The binder covers a two-part surface on a beta-lactamase from Erysipelotrichales, whose sequence here may be a single domain. One part is a helix face that mixes basic and hydrophobic side chains. The other is a neighbouring loop rich in tyrosine and glycine, with backbone groups open to hydrogen bonding.

Target sequence: MNKKEVKALEMKTKENDLEAIKTLAQAYFNGDGVKKSKGKAIELYTQGAELGDGECAYILGDYYERGLIVRQDYNKSRHFYMIAAKAHHPKATYKMGYYLEYGYGIYKDEKEAQKYYEEAKKLGYHA

Starting minibinder, 64 residues: SAEKITEDFRASFPHNPEFQKLFEETKKKAEKSGDEKALVKALKELGTKINEELKKADEESAKQ

Here is the predicted structure of the unmutated complex.
């Protein structure tokens, strides 16, 4: 990706363009046309998640669950997986079931966990 | 049992001092009755209420 394309994406992210946000976040994560910056990638994924984008929210949930480029934090992981599940992200919906079953950043609730697992199946996720 | 509920709550929120304080206050208030059934009910309702508030806050953060 060239410098002109990066500039265009940066302007679109200021307008809350989700595709530009995701593209530029991935570019910063990989160093594609920009100096690699995991901090800037996180900021952009956070912007996308707060706009309700399920993919951005799922990626952040996974990052905080694994401690990838951020300190592991099950409260933040649950927070972003909940946003992603609201957006009908199949795997994030499954993850909410798992978090409720075992009490990760949320009070343990096996009955509610089963509701999330059933919804994940309806969304096409098969664990 | 109130013991099991306490263990589950602490495992779910080990580093949340605000939730720990709320849990201890609720437990202390419910223990005054001396009724184990009332204690268990109060603690389960708190856990459910916390989960409902977390879900509401998480989902609403994506609408701002």
């Amino acid at each position: 990706m060239n410098k002109k394309e990066v500039k265009a994406l940066e302007m679109k992210t200021k307008e809350n363009d989700l595709e530009a946000i995701k593209t530029l976040a991935q570019a910063y994560f990989n160093g594609d046309g920009v100096k690699k910056s995991k901090g800037k990638a996180i900021e952009l994924y956070t912007q996308g998640a707060e706009l309700g984008d399920g993919e951005c929210a799922y990626i952040l949930g996974d990052y905080y669950e694994r401690g990838l480029i951020v300190r592991q934090d099950y409260n933040k992981s649950r927070h972003f997986y909940m946003i992603a599940a609201k957006a009908h992200h199949p795997k994030a919906t499954y993850k909410m079931g798992y978090y409720l079953e075992y009490g990760y950043g949320i009070y343990k609730d096996e009955k509610e966990a089963q509701k999330y697992y059933e919804e994940a199946k309806k969304l096409g996720y098969h664990a | 049992s109130a013991e099991k509920i306490t263990e589950d709550f602490r495992a779910s929120f080990p580093h949340n001092p605000e939730f720990q304080k709320l849990f201890e206050e609720t437990k202390k208030k419910a223990e005054k009755s001396g009724d184990e059934k009332a204690l268990v009910k109060a603690l389960k309702e708190l856990g459910t209420k916390i989960n409902e508030e977390l879900k509401k806050a998480d989902e609403e953060s994506a609408k701002q």

At the start, binder Phe9, Ser12, Phe13 and Asn51 meet the target loop from Gly103 to Tyr107, while the end of binder helix 3 lies against the target helix from Arg78 to Lys86. All structures are modelled, and each outcome reflects a computed score for the interface rather than a measurement. Every round mutates the running best, initially the starting design.

Q: In round 1, what does N51Q do in helix 3?

A: Computed binding goes down sharply. Binder Asn51 rests against target Ile106 and Tyr107 and hydrogen bonds to the Tyr107 backbone, whereas the variant cannot be placed reliably. Glutamine keeps the amide but adds a carbon, which may carry it past its backbone partner.

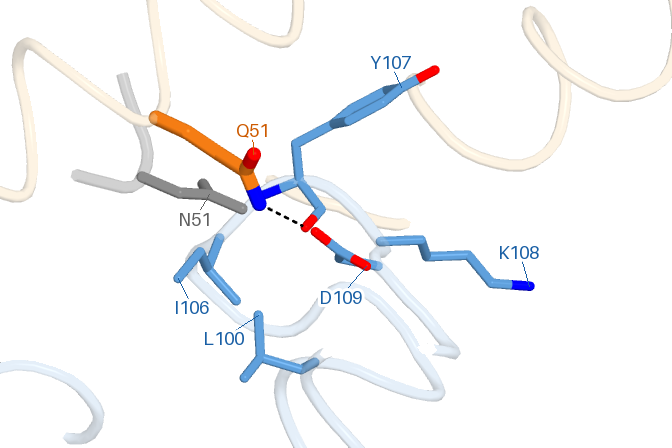
N51Q near target Ile106, Tyr107 and Lys108, with the old side chain in gray, the new one in orange and target residues in blue. Throughout, dashed lines are the polar contacts of just the one model drawn; some don't hold up in repeat predictions, and the text doesn't count them.

Q: How do D58Y and E59Q fare in round 2?

A: The pair is inferior by the score. In helix 3, binder Asp58 forms a salt bridge with target Arg78, hydrogen bonds to His79 and touches Met82, while binder Glu59 lies against target Lys86. The new pose is uncertain, but removing two acids beside a basic surface plausibly costs attraction.

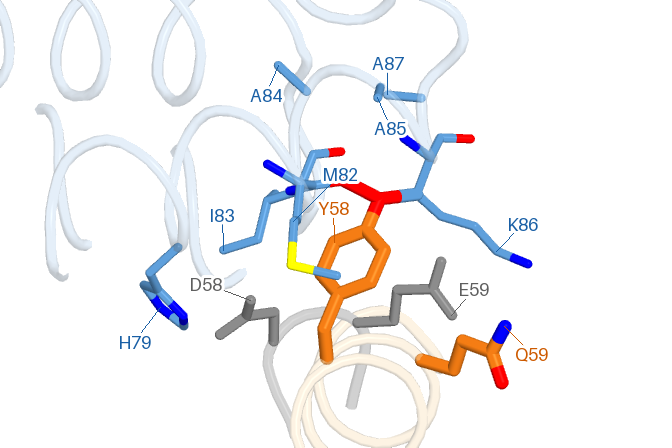
D58Y and E59Q beside target His79, Met82, Ile83 and Lys86.

Q: What follows from D58E in round 3?

A: It is expected to reduce affinity greatly, and no dependable pose emerges. The charge is preserved, so the shorter reach of binder Asp58 may be what lets it engage target Arg78 and His79 together.

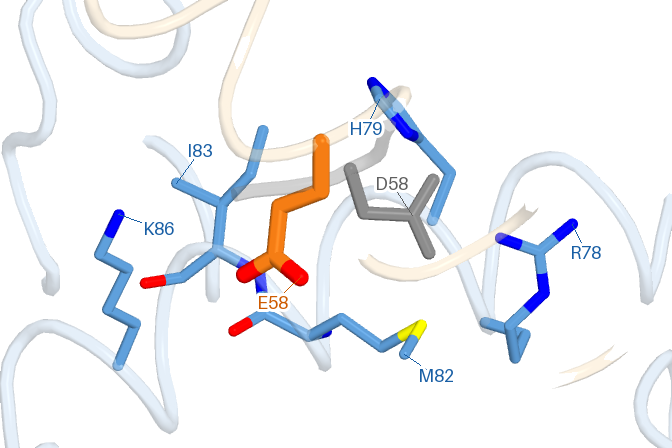
D58E with target Arg78, His79 and Met82.

Q: Round 4 pairs N51G with S61M. What happens?

A: Computed binding goes far down, leaving the arrangement uncertain. Glycine removes the binder amide that meets the target loop and may loosen helix 3. Binder Ser61 only grazes target Glu50, His79 and Ile83, but neither mutation is isolated here.

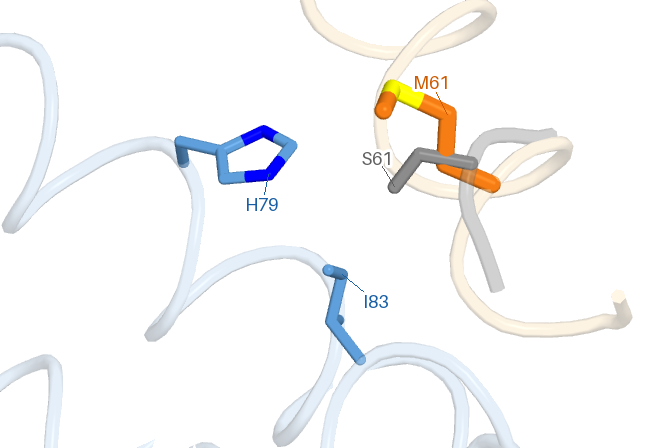
S61M laid onto the earlier design's pose, near target His79 and Ile83.

Q: What do I5V, F13Y, E59D and S61R yield in round 5?

A: The variant is far inferior by the score. Binder Phe13 sits on target Gly105, Ile106 and Tyr107, binder Glu59 meets target Lys86, and the other two positions make only glancing contact. With no trustworthy new pose, the loss cannot be assigned to one change.

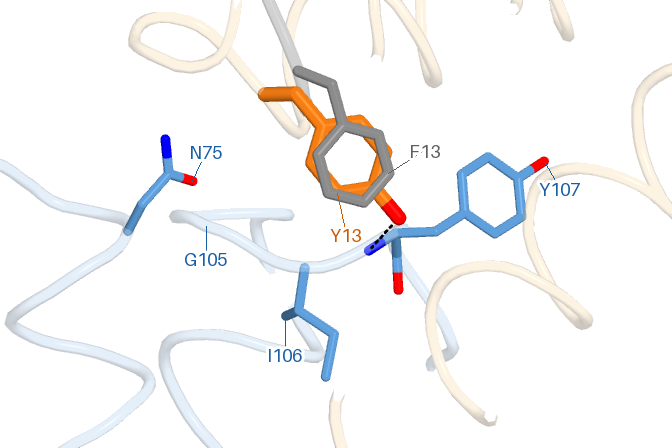
F13Y among target Asn75, Gly105, Ile106 and Tyr107.

Q: In round 6, what does H15N do in the loop after helix 1?

A: Computed binding goes up, and H15N joins the running best. Neither histidine nor asparagine holds a steady target contact in this comparison, so the contacts do not explain the gain.

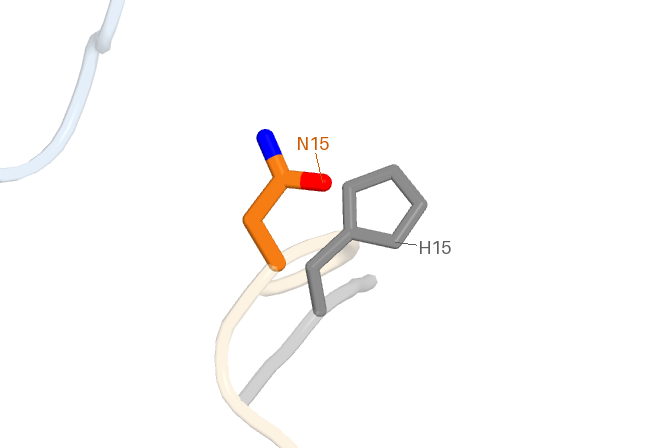
H15N, with no target residue close enough to be drawn.

Q: How does N51A fare in round 7?

A: Computed binding goes down steeply, and the binder has no clear placement. Alanine suits a helix, so helix weakening is an unlikely cause. A better inference is that the contact with the target Tyr107 backbone needs an amide at asparagine's length, which glutamine and glycine also fail to supply.

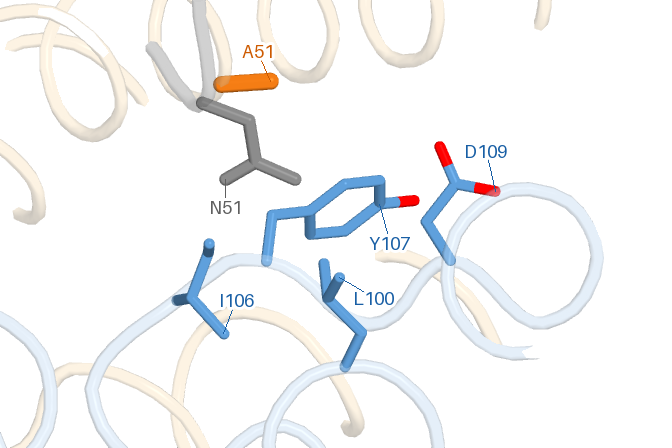
N51A laid onto the earlier design's pose, near target Ile106 and Tyr107.

Q: What does F13Y do by itself in round 8?

A: This mutation is expected to reduce affinity severely. The ring of binder Phe13 lies against target Gly105 through Tyr107, where an added hydroxyl may find neither room nor a partner, although the variant's pose is too uncertain to show this. F13Y alone could account for round 5.

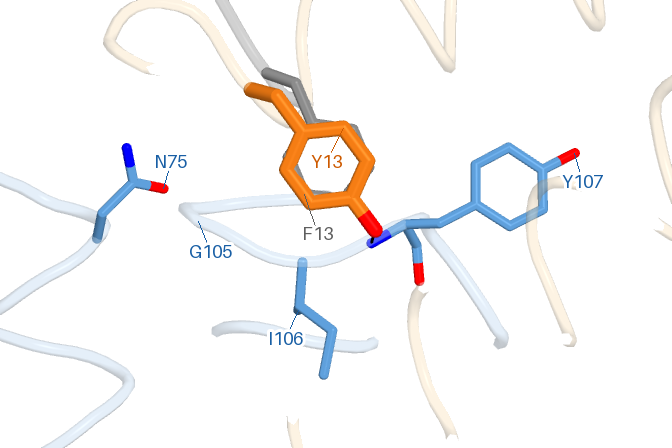
F13Y beside target Gly105, Ile106 and Tyr107.

Q: Round 9 combines F9I, K44R, D58R and S61I. What is the result?

A: By the score, it is much inferior. Binder Phe9 leans on target Tyr107, while binder Lys44 and Ser61 are marginal contacts. No reliable pose results. D58R would put a positive charge opposite target Arg78, a plausible source of repulsion, though the other mutations may contribute.

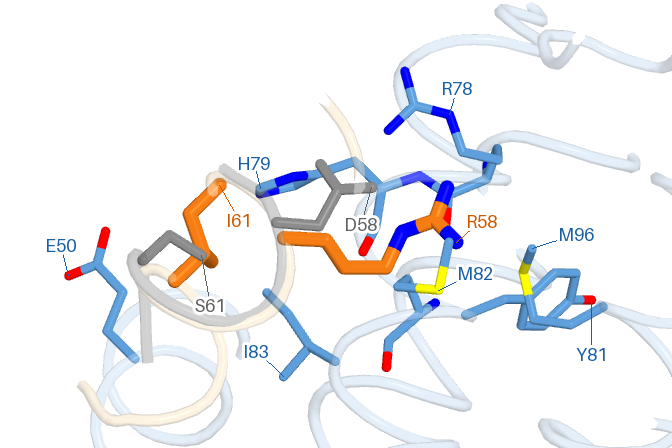
D58R and S61I laid onto the earlier design's pose, with target Arg78, His79, Met82 and Ile83.

Q: What comes of D8M, A11I, S61A and Q64N in round 10?

A: Computed binding goes down a long way. All four original residues merely brush the target, binder Asp8 and Ala11 at its loop and binder Ser61 and Gln64 at its helical face. These light contacts do not explain the loss, and the new ones cannot be established.

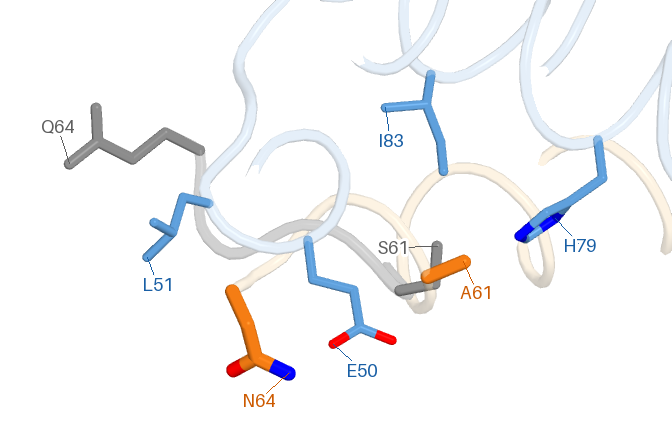
Q64N and S61A laid onto the earlier design's pose, near target Glu50, His79 and Ile83.

Q: How do Q20L and G47A fare in round 11?

A: They are expected to enhance affinity, and both enter the running best. In helix 3, binder Ala47 now rests on target Tyr107, which glycine hardly reached. Binder Asp8 also gains contact with target Tyr107 and Lys108, and binder Asn15 with target Asp73. The added methyl may fill a gap and steady the helix. Position 20 in binder helix 2 has no lasting target contact before or after, but an indirect contribution remains possible.

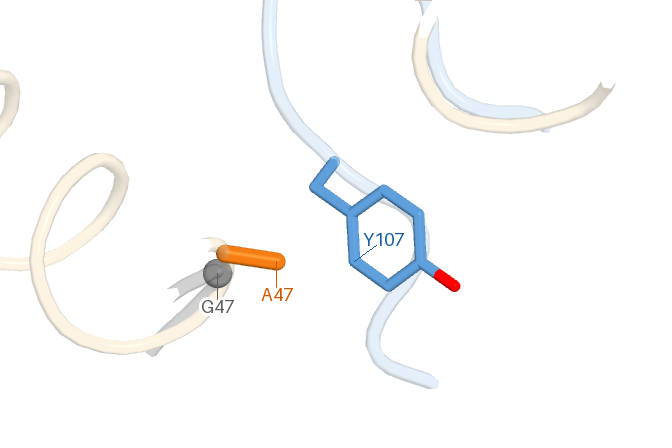
G47A next to target Tyr107.

Q: Round 12 brings F9D, F13L, K55F and D58N. What happens?

A: The result is far inferior by the score, with no credible pose. The binder gives up two aromatic rings at the target loop, along with the salt bridges from its Lys55 to target Glu112 and its Asp58 to target Arg78. Any of these losses could matter.

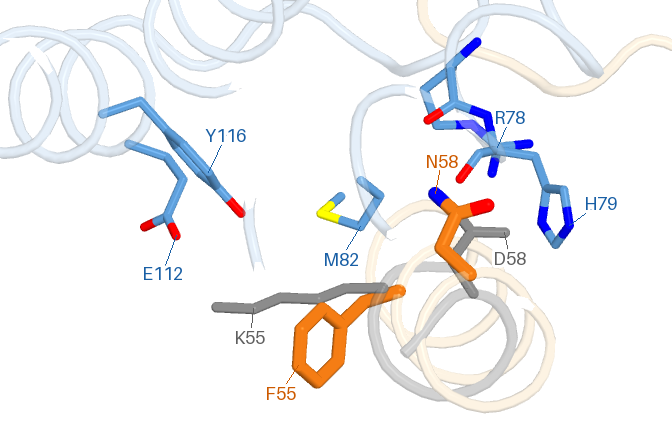
K55F and D58N laid onto the earlier design's pose, with target Arg78, His79, Met82 and Glu112.

Q: What does F9I do alone in round 13?

A: Computed binding goes down. Binder Ile9 still touches target Tyr107 from helix 1, but neighbouring binder Asp8 loses its contacts with target Tyr107 and Lys108. In this sequence, replacing a flat ring with a branched side chain may shift how the helix sits.

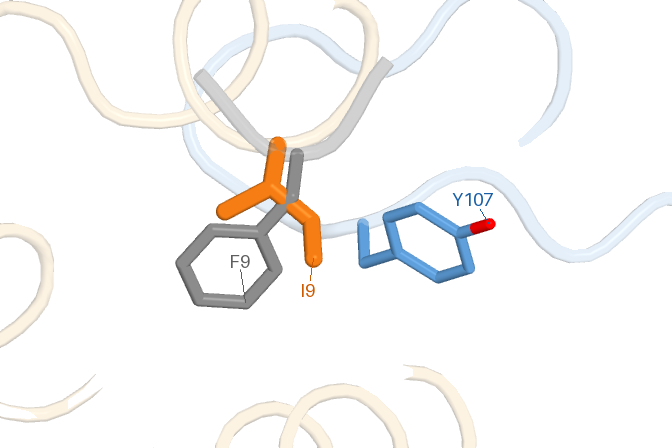
F9I beside target Tyr107.

Q: In round 14, what is the effect of A11W, S12N, A47V and S61Y?

A: The set is expected to reduce affinity strongly. Binder Trp11 only skims the target loop, Val47 stays on target Tyr107, and Asn12 trades a hydrogen bond to the target Ile106 backbone for one to that of Lys108. Binder Tyr61 settles against target Glu50, His79 and Ile83. However, binder Asn15 loses target Asp73 and Tyr74, and binder Ala62 leaves target Ile83. The added bulk may gain local contacts at the expense of the overall fit.

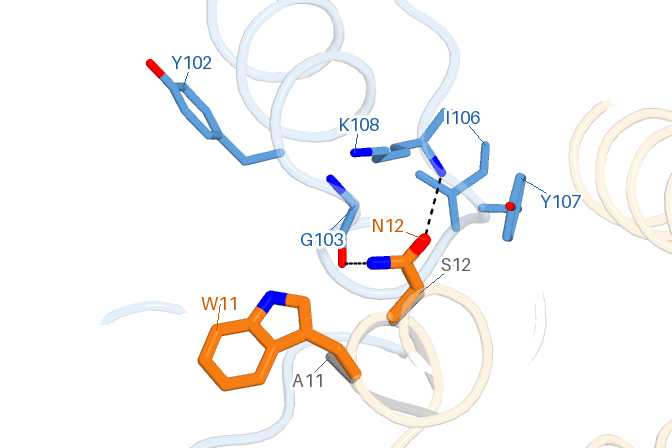
S12N and A11W with target Tyr102, Gly103, Ile106, Tyr107 and Lys108.

Q: What do I5V, F13M, N51R and E59F produce in round 15?

A: Computed binding goes down heavily, and the complex is poorly defined. Binder Phe13 and Asn51, which both meet target Ile106 and Tyr107, are replaced together. The earlier single mutations make these likely causes, without clearing I5V near target Tyr107 or E59F at target Lys86.

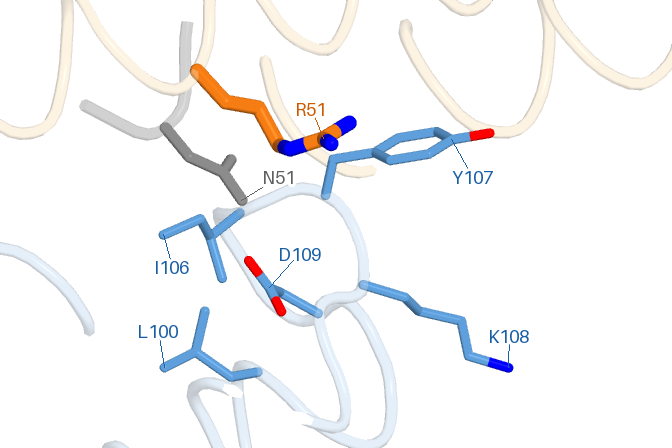
N51R near target Ile106, Tyr107, Lys108 and Asp109.

Q: How do S12L and A47M fare in round 16?

A: This pair is inferior by the score. Binder Ser12 hydrogen bonds to the backbone of target Gly103, Gly105 and Ile106. Leucine instead lies against target Gly105 through Tyr107, and its backbone bonds to target Asn75. Binder Met47 keeps contact with target Tyr107, but binder Asp8, Phe9 and Phe13 lose target Lys108, Tyr107 and Gly105, respectively. The larger side chains may be displacing their neighbours.

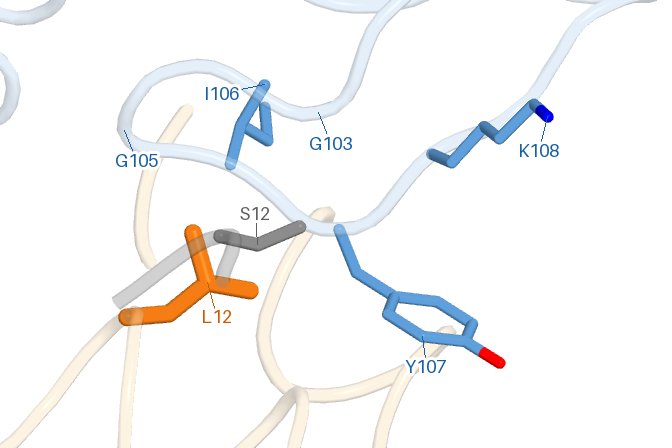
S12L with target Gly103, Gly105, Ile106 and Tyr107.

Q: Round 17 combines A11K, S12A, E59D and A62L. What is the result?

A: The variant is superior by the score and becomes the running best. Binder Lys11 hydrogen bonds to the target Tyr102 backbone and lies along Tyr104, where alanine only grazed target Gly103. Binder Ala12 gives up serine's side-chain bonds but keeps the backbone bond to target Gly105.

At the other end, binder Asp59 forms a salt bridge with target Lys86, replacing glutamate's packing and backbone hydrogen bond. Binder Leu62 reaches target Lys86 as well as Ile83, while binder Lys55 loses target Met82. The new contacts appear to outweigh those lost, but no single mutation can be credited.

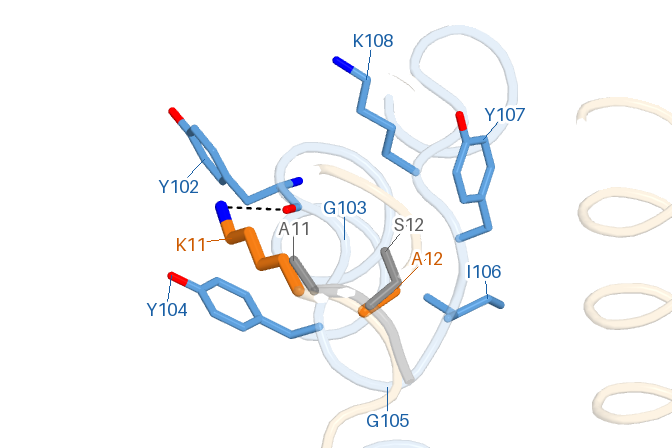
S12A and A11K along target Tyr102, Gly103, Tyr104 and Gly105.

Q: What do I5V and F9I do in round 18?

A: Computed binding is about unchanged, and the running best stays. Binder Ile9 keeps contact with target Tyr107, while the shorter Val5 nearly loses the contact Ile5 had with that ring, and binder Asp8 loses its own. F9I was unfavorable in round 13, so its cost may depend on I5V or the mutations adopted since. The contacts do not settle which.

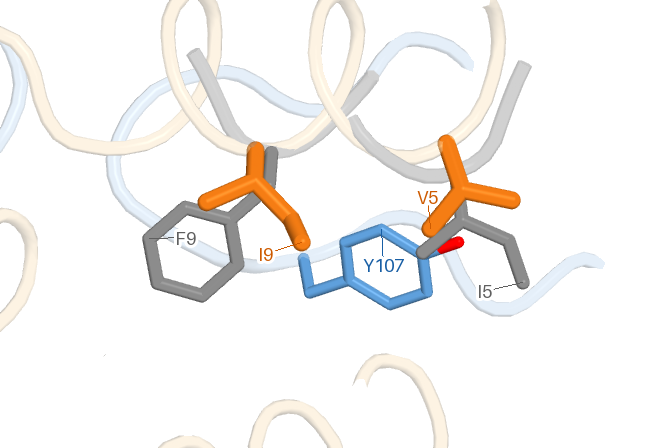
F9I and I5V around target Tyr107.

The overall best is the round 17 design, carrying A11K, S12A, H15N, Q20L, G47A, E59D and A62L. It is far superior to the start by the score, and its interface is predicted with confidence.

Final sequence: SAEKITEDFRKAFPNNPEFLKLFEETKKKAEKSGDEKALVKALKELATKINEELKKADDESLKQ

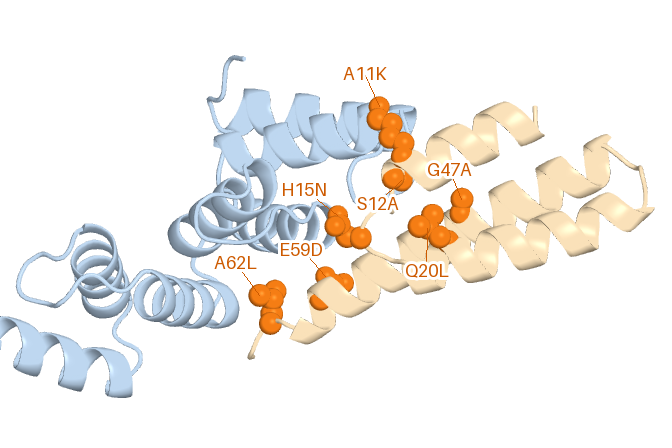
The whole final complex, with the target in pale blue, the binder in pale orange and side chains that differ from the start as orange spheres.

At the target loop, the predictions favor a close fit around Tyr107 combined with hydrogen bonds to the exposed backbone. Binder Asn51 and Phe13 have the clearest support, since even conservative replacements sharply lower computed binding. Binder Ile5, Phe9 and a small Ala47 supply hydrophobic contact with target Tyr107, and isoleucine at position 9 is tolerated in only one tested setting. Binder Asp8 pairs with target Lys108, while a long Lys11 and a small Ala12 on the binder meet the loop backbone. Asparagine is favored over histidine at binder position 15, which in the final model touches target Asp73 and bonds to the Tyr74 backbone.

At the target helix, the predictions favor short acids beside hydrophobic side chains. Binder Asp58 engages target Arg78 and His79 and is not replaceable by glutamate. Binder Asp59 and Leu62, supported only as part of a group, cover target Lys86 and Ile83. The predictions argue against changing binder Phe13, Asn51 or Asp58 and, less certainly, against adding bulk at binder positions 12 and 47. Every variant that replaces binder Ser61 also has much lower computed binding, though always alongside other mutations.